The binder covers a mostly helical face of a plasmid stabilization system protein from Terriglobus roseus. The surface combines a short strand near the N-terminus with a hydrophobic patch bordered by charged side chains.

Target sequence: MAFPIELTRRAERDLAHIAKFVEVQLHQAASDWFVGLTDTILSLRHLPKRGSLVAGKSGRRQLFYGSKPHVYKVIYVVNDTAGKVTILQVRHGARRPIR

Starting minibinder, 94 residues: QFDGGNPVLLALQFIVKDGGEAARKILKLLKEGKEEEAEKVLKEIEEKAEEYYEYLRRKYKDEEGAEERLKEARKDLEEYKEFLRNLFEEVKSQ

Predicted structure:
């Protein structure tokens, strides 16, 4: 079962800012990296609850993409009743807690 | 195919994929002294960006909230064309 993906305006602006960062690299690998990010976002239409819950933020989930030093968090919610996934933010991740 | 698709997301993918390929090709041609060929590539991607915007407009014209998102996608595509033109002029002058 696949849930449609919606993006908030905040998520759209976040992705636009990331795309501009990729544009100035002028490198195939950066372009491929961005495509992977957007594919990861769209993959949430399947098994959308696989992202971990964000502590203290009821119902919000996060999924990480990339590797150091370019790890990003996709922050989203799953609405089971409406049958959709809403992407709230895409931002540069703080390092995952090591301890 | 992108379910729940959004013209801003699709414009950004076009910019990064098709636009990125064009930018790298322009740089290579300019470094080889092939200014006319580089300008042809620039004009071709500018035309593709216009055609891609029209495709997005038709695809999303009846979707709720699409007008604002199409306006933003248009802005992103225009800024990208401006970036490419600036790149072309900067490298050509070297």
């Amino acid at each position: 079962m696949a849930f449609p993906i919606e993006l908030t305006r905040r998520a759209e602006r976040d992705l636009a800012h990331i795309a501009k960062f990729v544009e100035v690299q002028l490198h195939q690998a950066a372009s491929d990296w961005f495509v992977g990010l957007t594919d990861t976002i769209l993959s949430l239409r399947h098994l959308p609850k696989r992202g971990s819950l964000v502590a203290g933020k009821s119902g919000r989930r996060q999924l990480f993409y990339g590797s150091k030093p370019h790890v990003y968090k996709v922050i989203y919610v799953v609405n089971d009743t409406a049958g959709k996934v809403t992407i709230l933010q895409v931002r540069h991740g703080a390092r995952r807690p090591i301890r | 195919q992108f379910d729940g698709g959004n013209p801003v997301l699709l414009a950004l993918q076009f910019i990064v994929k098709d636009g990125g390929e064009a930018a790298r090709k322009i740089l290579k041609l300019l470094k080889e002294g092939k200014e006319e060929e580089a300008e042809k590539v620039l004009k071709e991607i500018e035309e593709k960006a216009e055609e891609y915007y029209e495709y997005l407009r038709r695809k999303y014209k009846d979707e709720e909230g699409a007008e604002e998102r199409l306006k933003e996608a248009r802005k992103d595509l225009e800024e990208y064309k401006e970036f490419l033109r600036n790149l072309f002029e900067e490298v050509k002058s070297q």

The binder lays its first helix across the target's L15, A16, A19 and F34, while its third helix reaches from the target's R9 to L26. All structures here, and all judgments of binding drawn from them, are computed rather than measured.

Introduced into the binder's first helix, V8H improves the predicted affinity. Valine only rests against the target's E12, whereas histidine keeps that contact and adds a hydrogen bond. The binder's E72 also no longer sits near the like charge of E12. Either effect could help, and this becomes the best design so far.

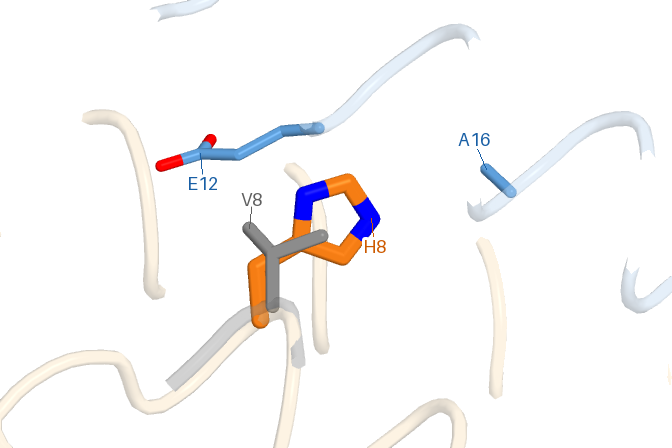
V8H beside the target's E12 and A16, with the old side chain gray, the new one orange and target residues blue. These views use one predicted model apiece and draw its polar contacts as dashes; only those that persist from model to model count as bonds in the text.

Let's talk about Y80L/S93A, both in the third helix. Predicted binding hardly changes, and the pair is not kept. The smaller leucine gives up most of tyrosine's contact with the target's E23, but the binder's F83 picks up that residue, perhaps compensating. Position 93 makes no lasting contact either way.

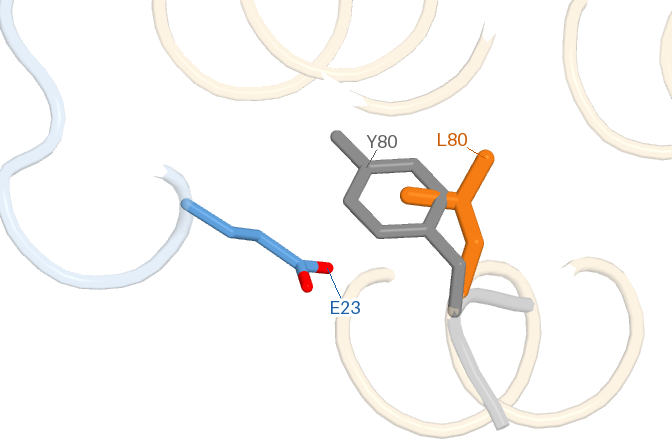
Y80L next to the target's E23.

Modelling places K17R/R69L/E79K far below the best design so far. The binder's R69 forms a salt bridge with the target's E12 and a hydrogen bond to the backbone of L7, and leucine can do neither. Reversing the charge at position 79 removes the salt bridge to the target's K20. These losses probably outweigh R17's closer fit against the target's V35.

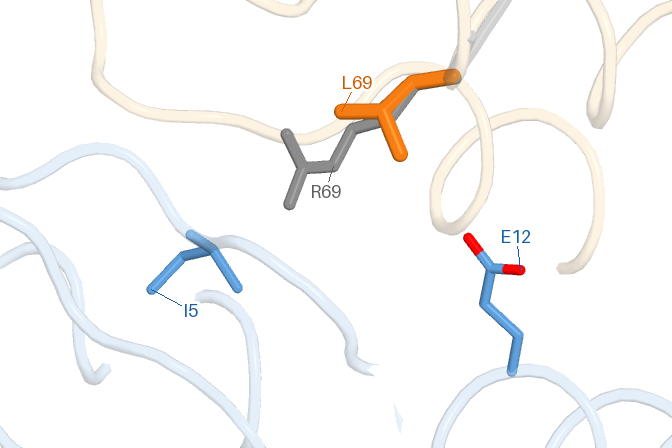
R69L near the target's I5 and E12, with the old binder laid onto the new pose.

The D3N/Q13K variant brings a predicted gain in affinity. In the N-terminal loop, D3 has no regular partner, but asparagine lies against the target's P4 and hydrogen-bonds to the backbone of I5. In the first helix, K13 trades glutamine's hydrogen bond to the target's T38 for packing, and brings a positive charge near the acidic D39. Their contributions can't be separated, and both are carried forward with V8H.

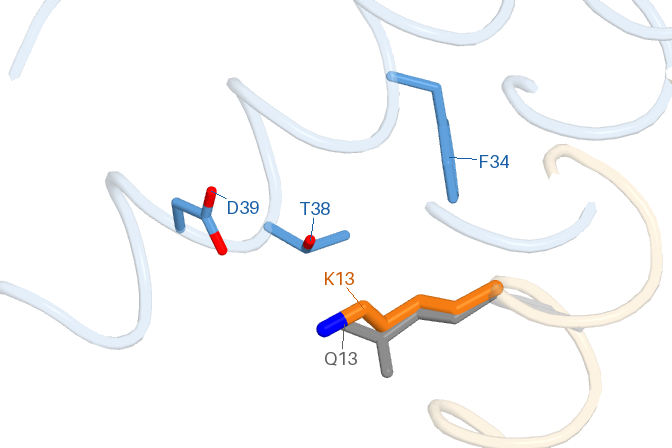
Q13K with the target's F34, T38 and D39.

Grafting N3S/L12D/F83T onto the best design so far greatly loosens its predicted grip. No reliable pose emerges, so only the old contacts can guide us. The binder's L12 sits among the target's L15, A16, A19 and F34, where burying a carboxylate should be costly. That is a likely cause, though N3's backbone bond and F83's contacts with the target's E23 and V24 are also at stake.

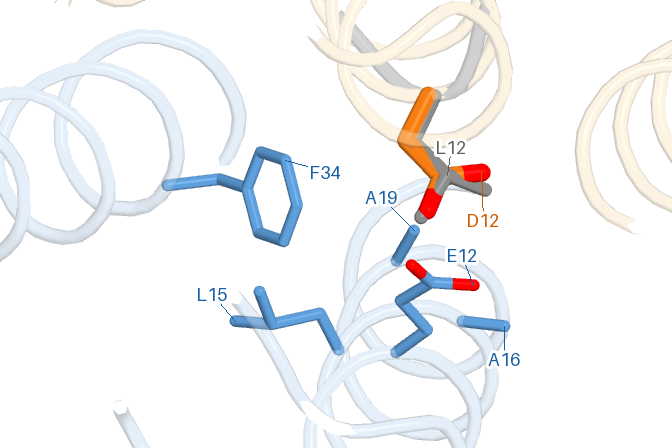
L12D among the target's E12, L15, A16, A19 and F34, with the variant laid onto the earlier design's pose.

All told, the N6F/A23L/Y80F variant is predicted to bind much more weakly. F6 exchanges asparagine's hydrogen bond to the target's E12 for nonpolar contact with I5 and L42. The binder's L23 reaches the target's L26, and position 80 remains marginal. Elsewhere, the binder's E79 loses its salt bridge and F83 slips off the target's E23, so the added hydrophobic contact may come at the expense of the overall fit.

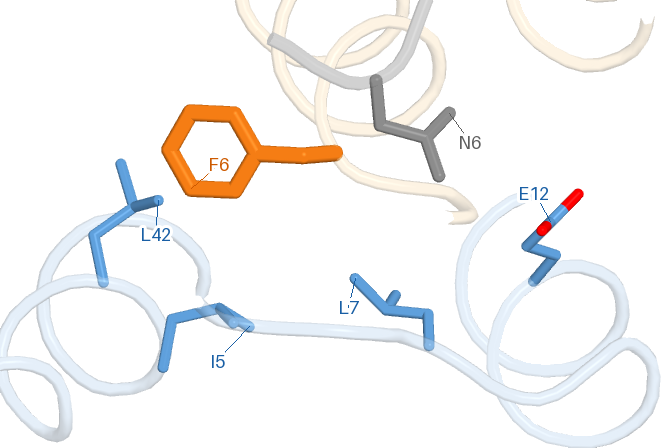
N6F with the target's I5, L7, E12 and L42.

With N6H/D76K in the binder, predicted affinity falls. H6 lies along the target's E6 and L7 instead of bonding to E12, and the binder's R69 loses its hydrogen bond to the L7 backbone. Position 76 only grazes the target's A16 with either charge. The loop also gains a backbone bond, and the contacts don't settle which substitution is responsible.

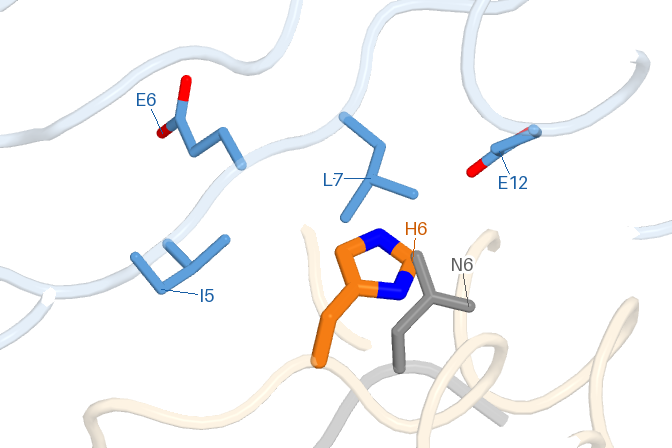
N6H with the target's I5, E6, L7 and E12.

Now consider N3D/E68Y. It leaves predicted binding about the same and is set aside. Restoring aspartate gives up the contacts with the target's P4 and I5, while Y68, in the third helix, settles against the target's R9. The effects may cancel, or both may be small.

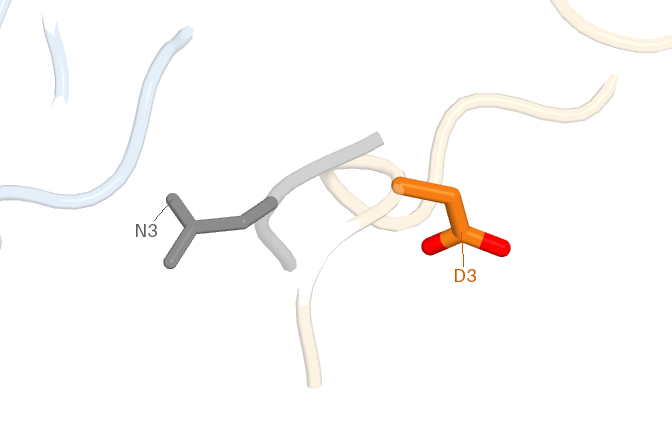
N3D, with the old binder laid onto the new pose and no target residue close enough to draw.

The prediction for L12I/V16Y/E72Y puts it far below the best design so far. Of leucine's four partners on the target, I12 keeps only F34. The bulky Y16 reaches the target's V24 and Q25, Y72 hydrogen-bonds to R9, and the whole pose shifts. Altered branching and extra bulk probably unseat the first helix, whose R24 loses its bond to the target's S31.

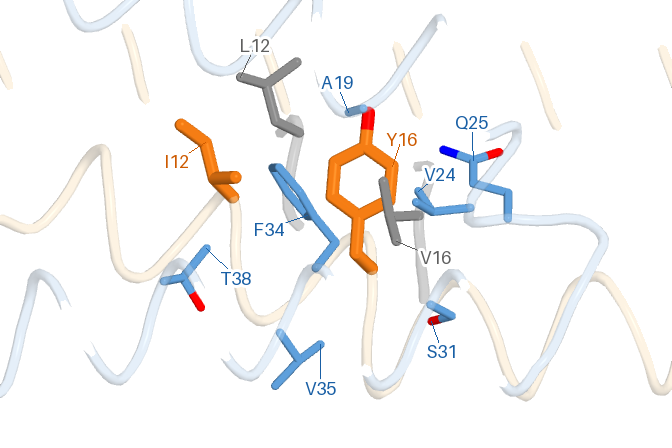
V16Y and L12I with the target's A19, V24, Q25, S31, F34, V35 and T38.

For N3E/R24K, the result is a large loss of predicted affinity. The binder's R24 lies across the target's L26, H27 and Q28 and hydrogen-bonds to S31. Lysine keeps the charge but only brushes this site, suggesting that arginine's broad, flat tip matters. E3 also loses contact, but the previous trial involving position 3 tolerated an acid there, making R24K the likelier cause.

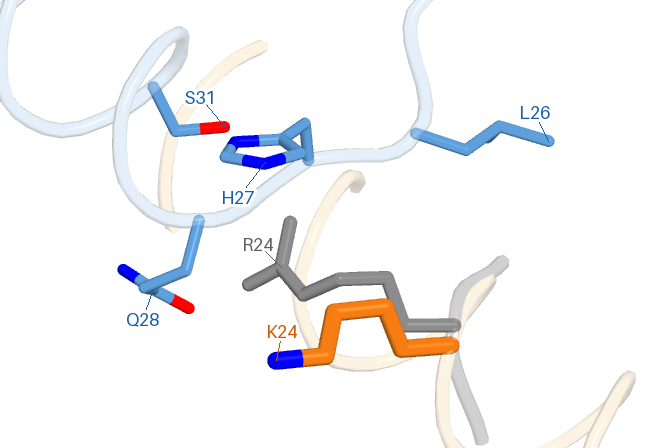
R24K with the target's L26, H27, Q28 and S31.

Adding R69K/F83Y to the best design so far sharply weakens its modelled hold. K69 keeps the salt bridge to the target's E12 but loses the packing and the bond to the L7 backbone, two things arginine's larger head supplies together. Y83 only skims the target's E23, V24 and L26, perhaps because its hydroxyl fits poorly there.

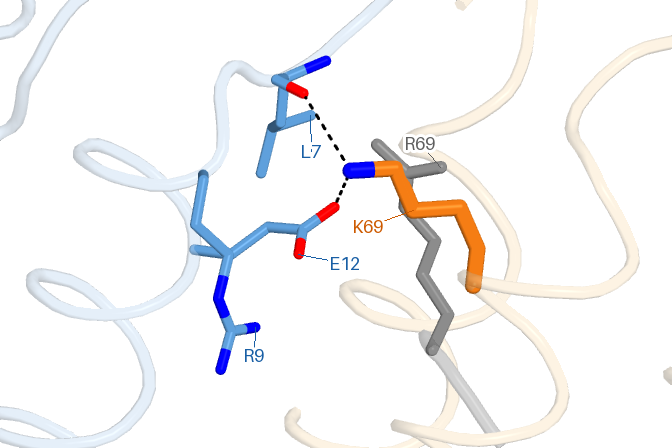
R69K with the target's L7, R9 and E12.

Overall, the N6D/R24H/F83M variant is expected to bind far less tightly. D6 puts a negative charge beside the target's E12, where asparagine offered a hydrogen bond, and M83 loses the target's V24. H24 gives up the target's S31 but bonds to Q28 and the backbone of L26 and H27. Since that site stays well engaged, the charge clash and the missing aromatic ring may matter more.

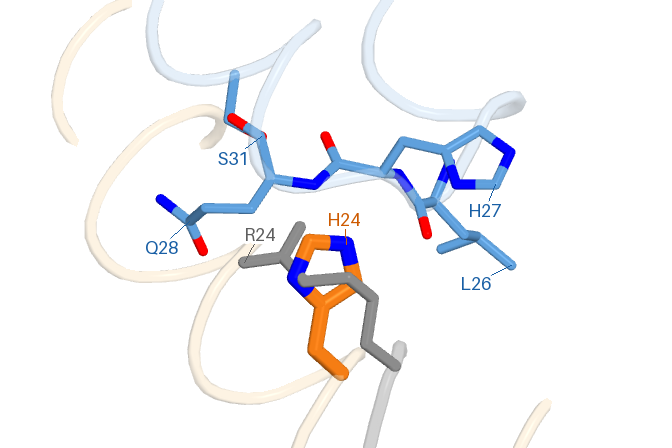
R24H with the target's L26, H27, Q28 and S31.

Built into the binder, Q1G/N6H/H8V raises the predicted affinity. G1 just reaches the target's strand, H6 lies along its I5, E6 and L7, and the binder's F2 makes a backbone-to-backbone hydrogen bond with I5. The binder's L9 extends to the target's I41 and L42. This closer fit seems to outweigh the hydrogen bonds to E12 lost at positions 6 and 8. N6H fared worse alongside D76K and H8, so its value may depend on its company. This is now the best design so far, with V8H undone.

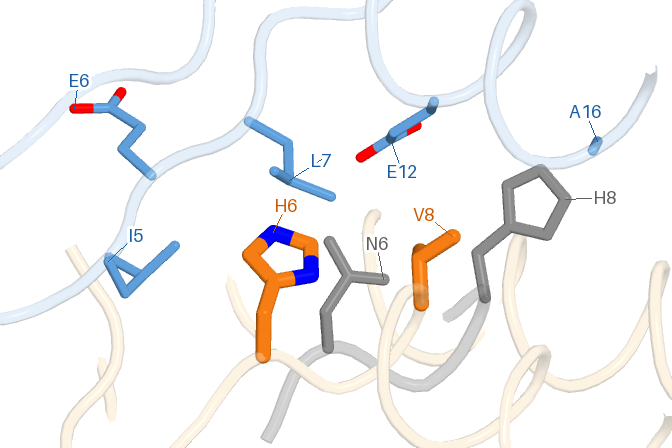
N6H and H8V with the target's I5, E6, L7, E12 and A16.

Let's look at F2Y/G5A, both in the N-terminal loop. The pair hurts predicted binding. Position 2 loses its backbone bond to the target's I5, H6 loses contact with the same residue, and A5 finds no steady partner. The loop may need glycine's flexibility to lie along the strand, though the tyrosine could also be responsible.

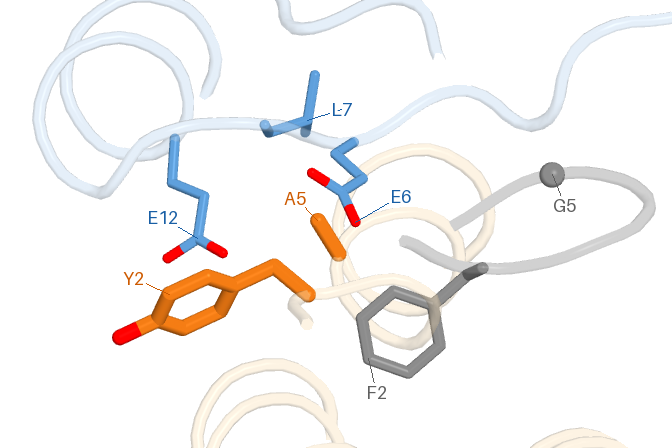
G5A and F2Y with the target's E6, L7 and E12, the old binder laid onto the new pose.

Computed against the target, L9M/E68K falls below the best design so far. Methionine keeps leucine's contacts with the target's T38, I41 and L42 and adds L15. K68, however, turns a salt bridge with the target's R9 into a meeting of like charges, which is the more obvious liability.

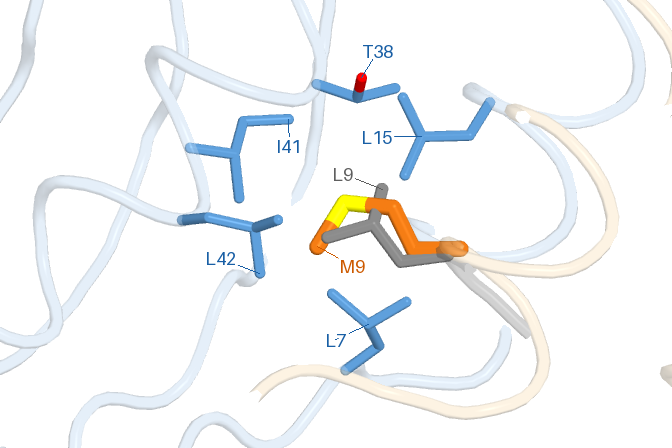
L9M with the target's L7, L15, T38, I41 and L42.

The G5I/F83V variant shows a steep drop in predicted affinity. The new isoleucine reaches the target's L42, but the binder's F2 and H6 both let go of the target's I5, as they did in the trial containing G5A. V83, apparently too short, loses the target's E23 and V24.

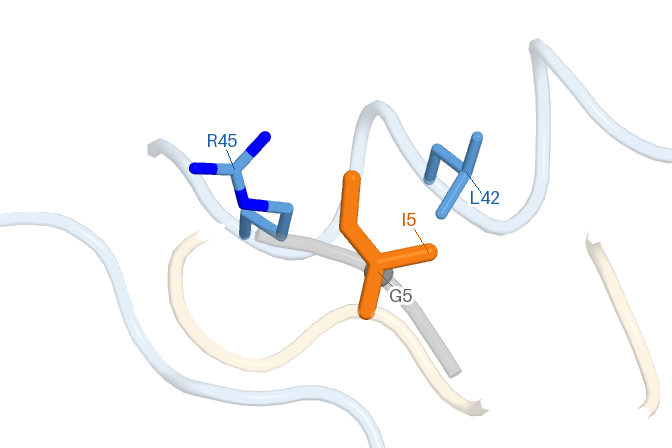
G5I with the target's L42 and R45.

The best design overall is the start plus Q1G/D3N/N6H/Q13K. It has a confidently modelled interface and is predicted to bind far better than the starting design.

Final sequence: GFNGGHPVLLALKFIVKDGGEAARKILKLLKEGKEEEAEKVLKEIEEKAEEYYEYLRRKYKDEEGAEERLKEARKDLEEYKEFLRNLFEEVKSQ

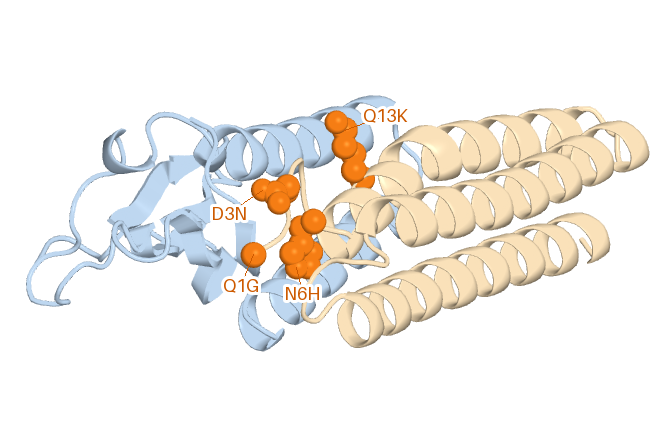
The final complex, target pale blue and binder pale orange, with side chains that differ from the start as orange spheres.

The predictions favor a nonpolar first-helix face, with the binder's L9 on the target's T38, I41 and L42, L12 on L15, A16 and F34, and a compact V16 on A19 and F34. They favor arginine at binder position 24, by the target's L26 to S31, and at 69, against E12. Phenylalanine suits position 83, over the target's E23 and V24. Around this core, the binder's K13, E68 and E79 pair with the target's D39, R9 and K20, while a loop carrying G5 and H6 follows the target's strand.

Most substitutions came in groups, so the cautions are inferences. The predictions argue against charge in the hydrophobic patch, extra bulk at 16, lysine in place of either arginine, replacing G5 or F83, and new like-charge pairs with the target's R9, E12 or K20.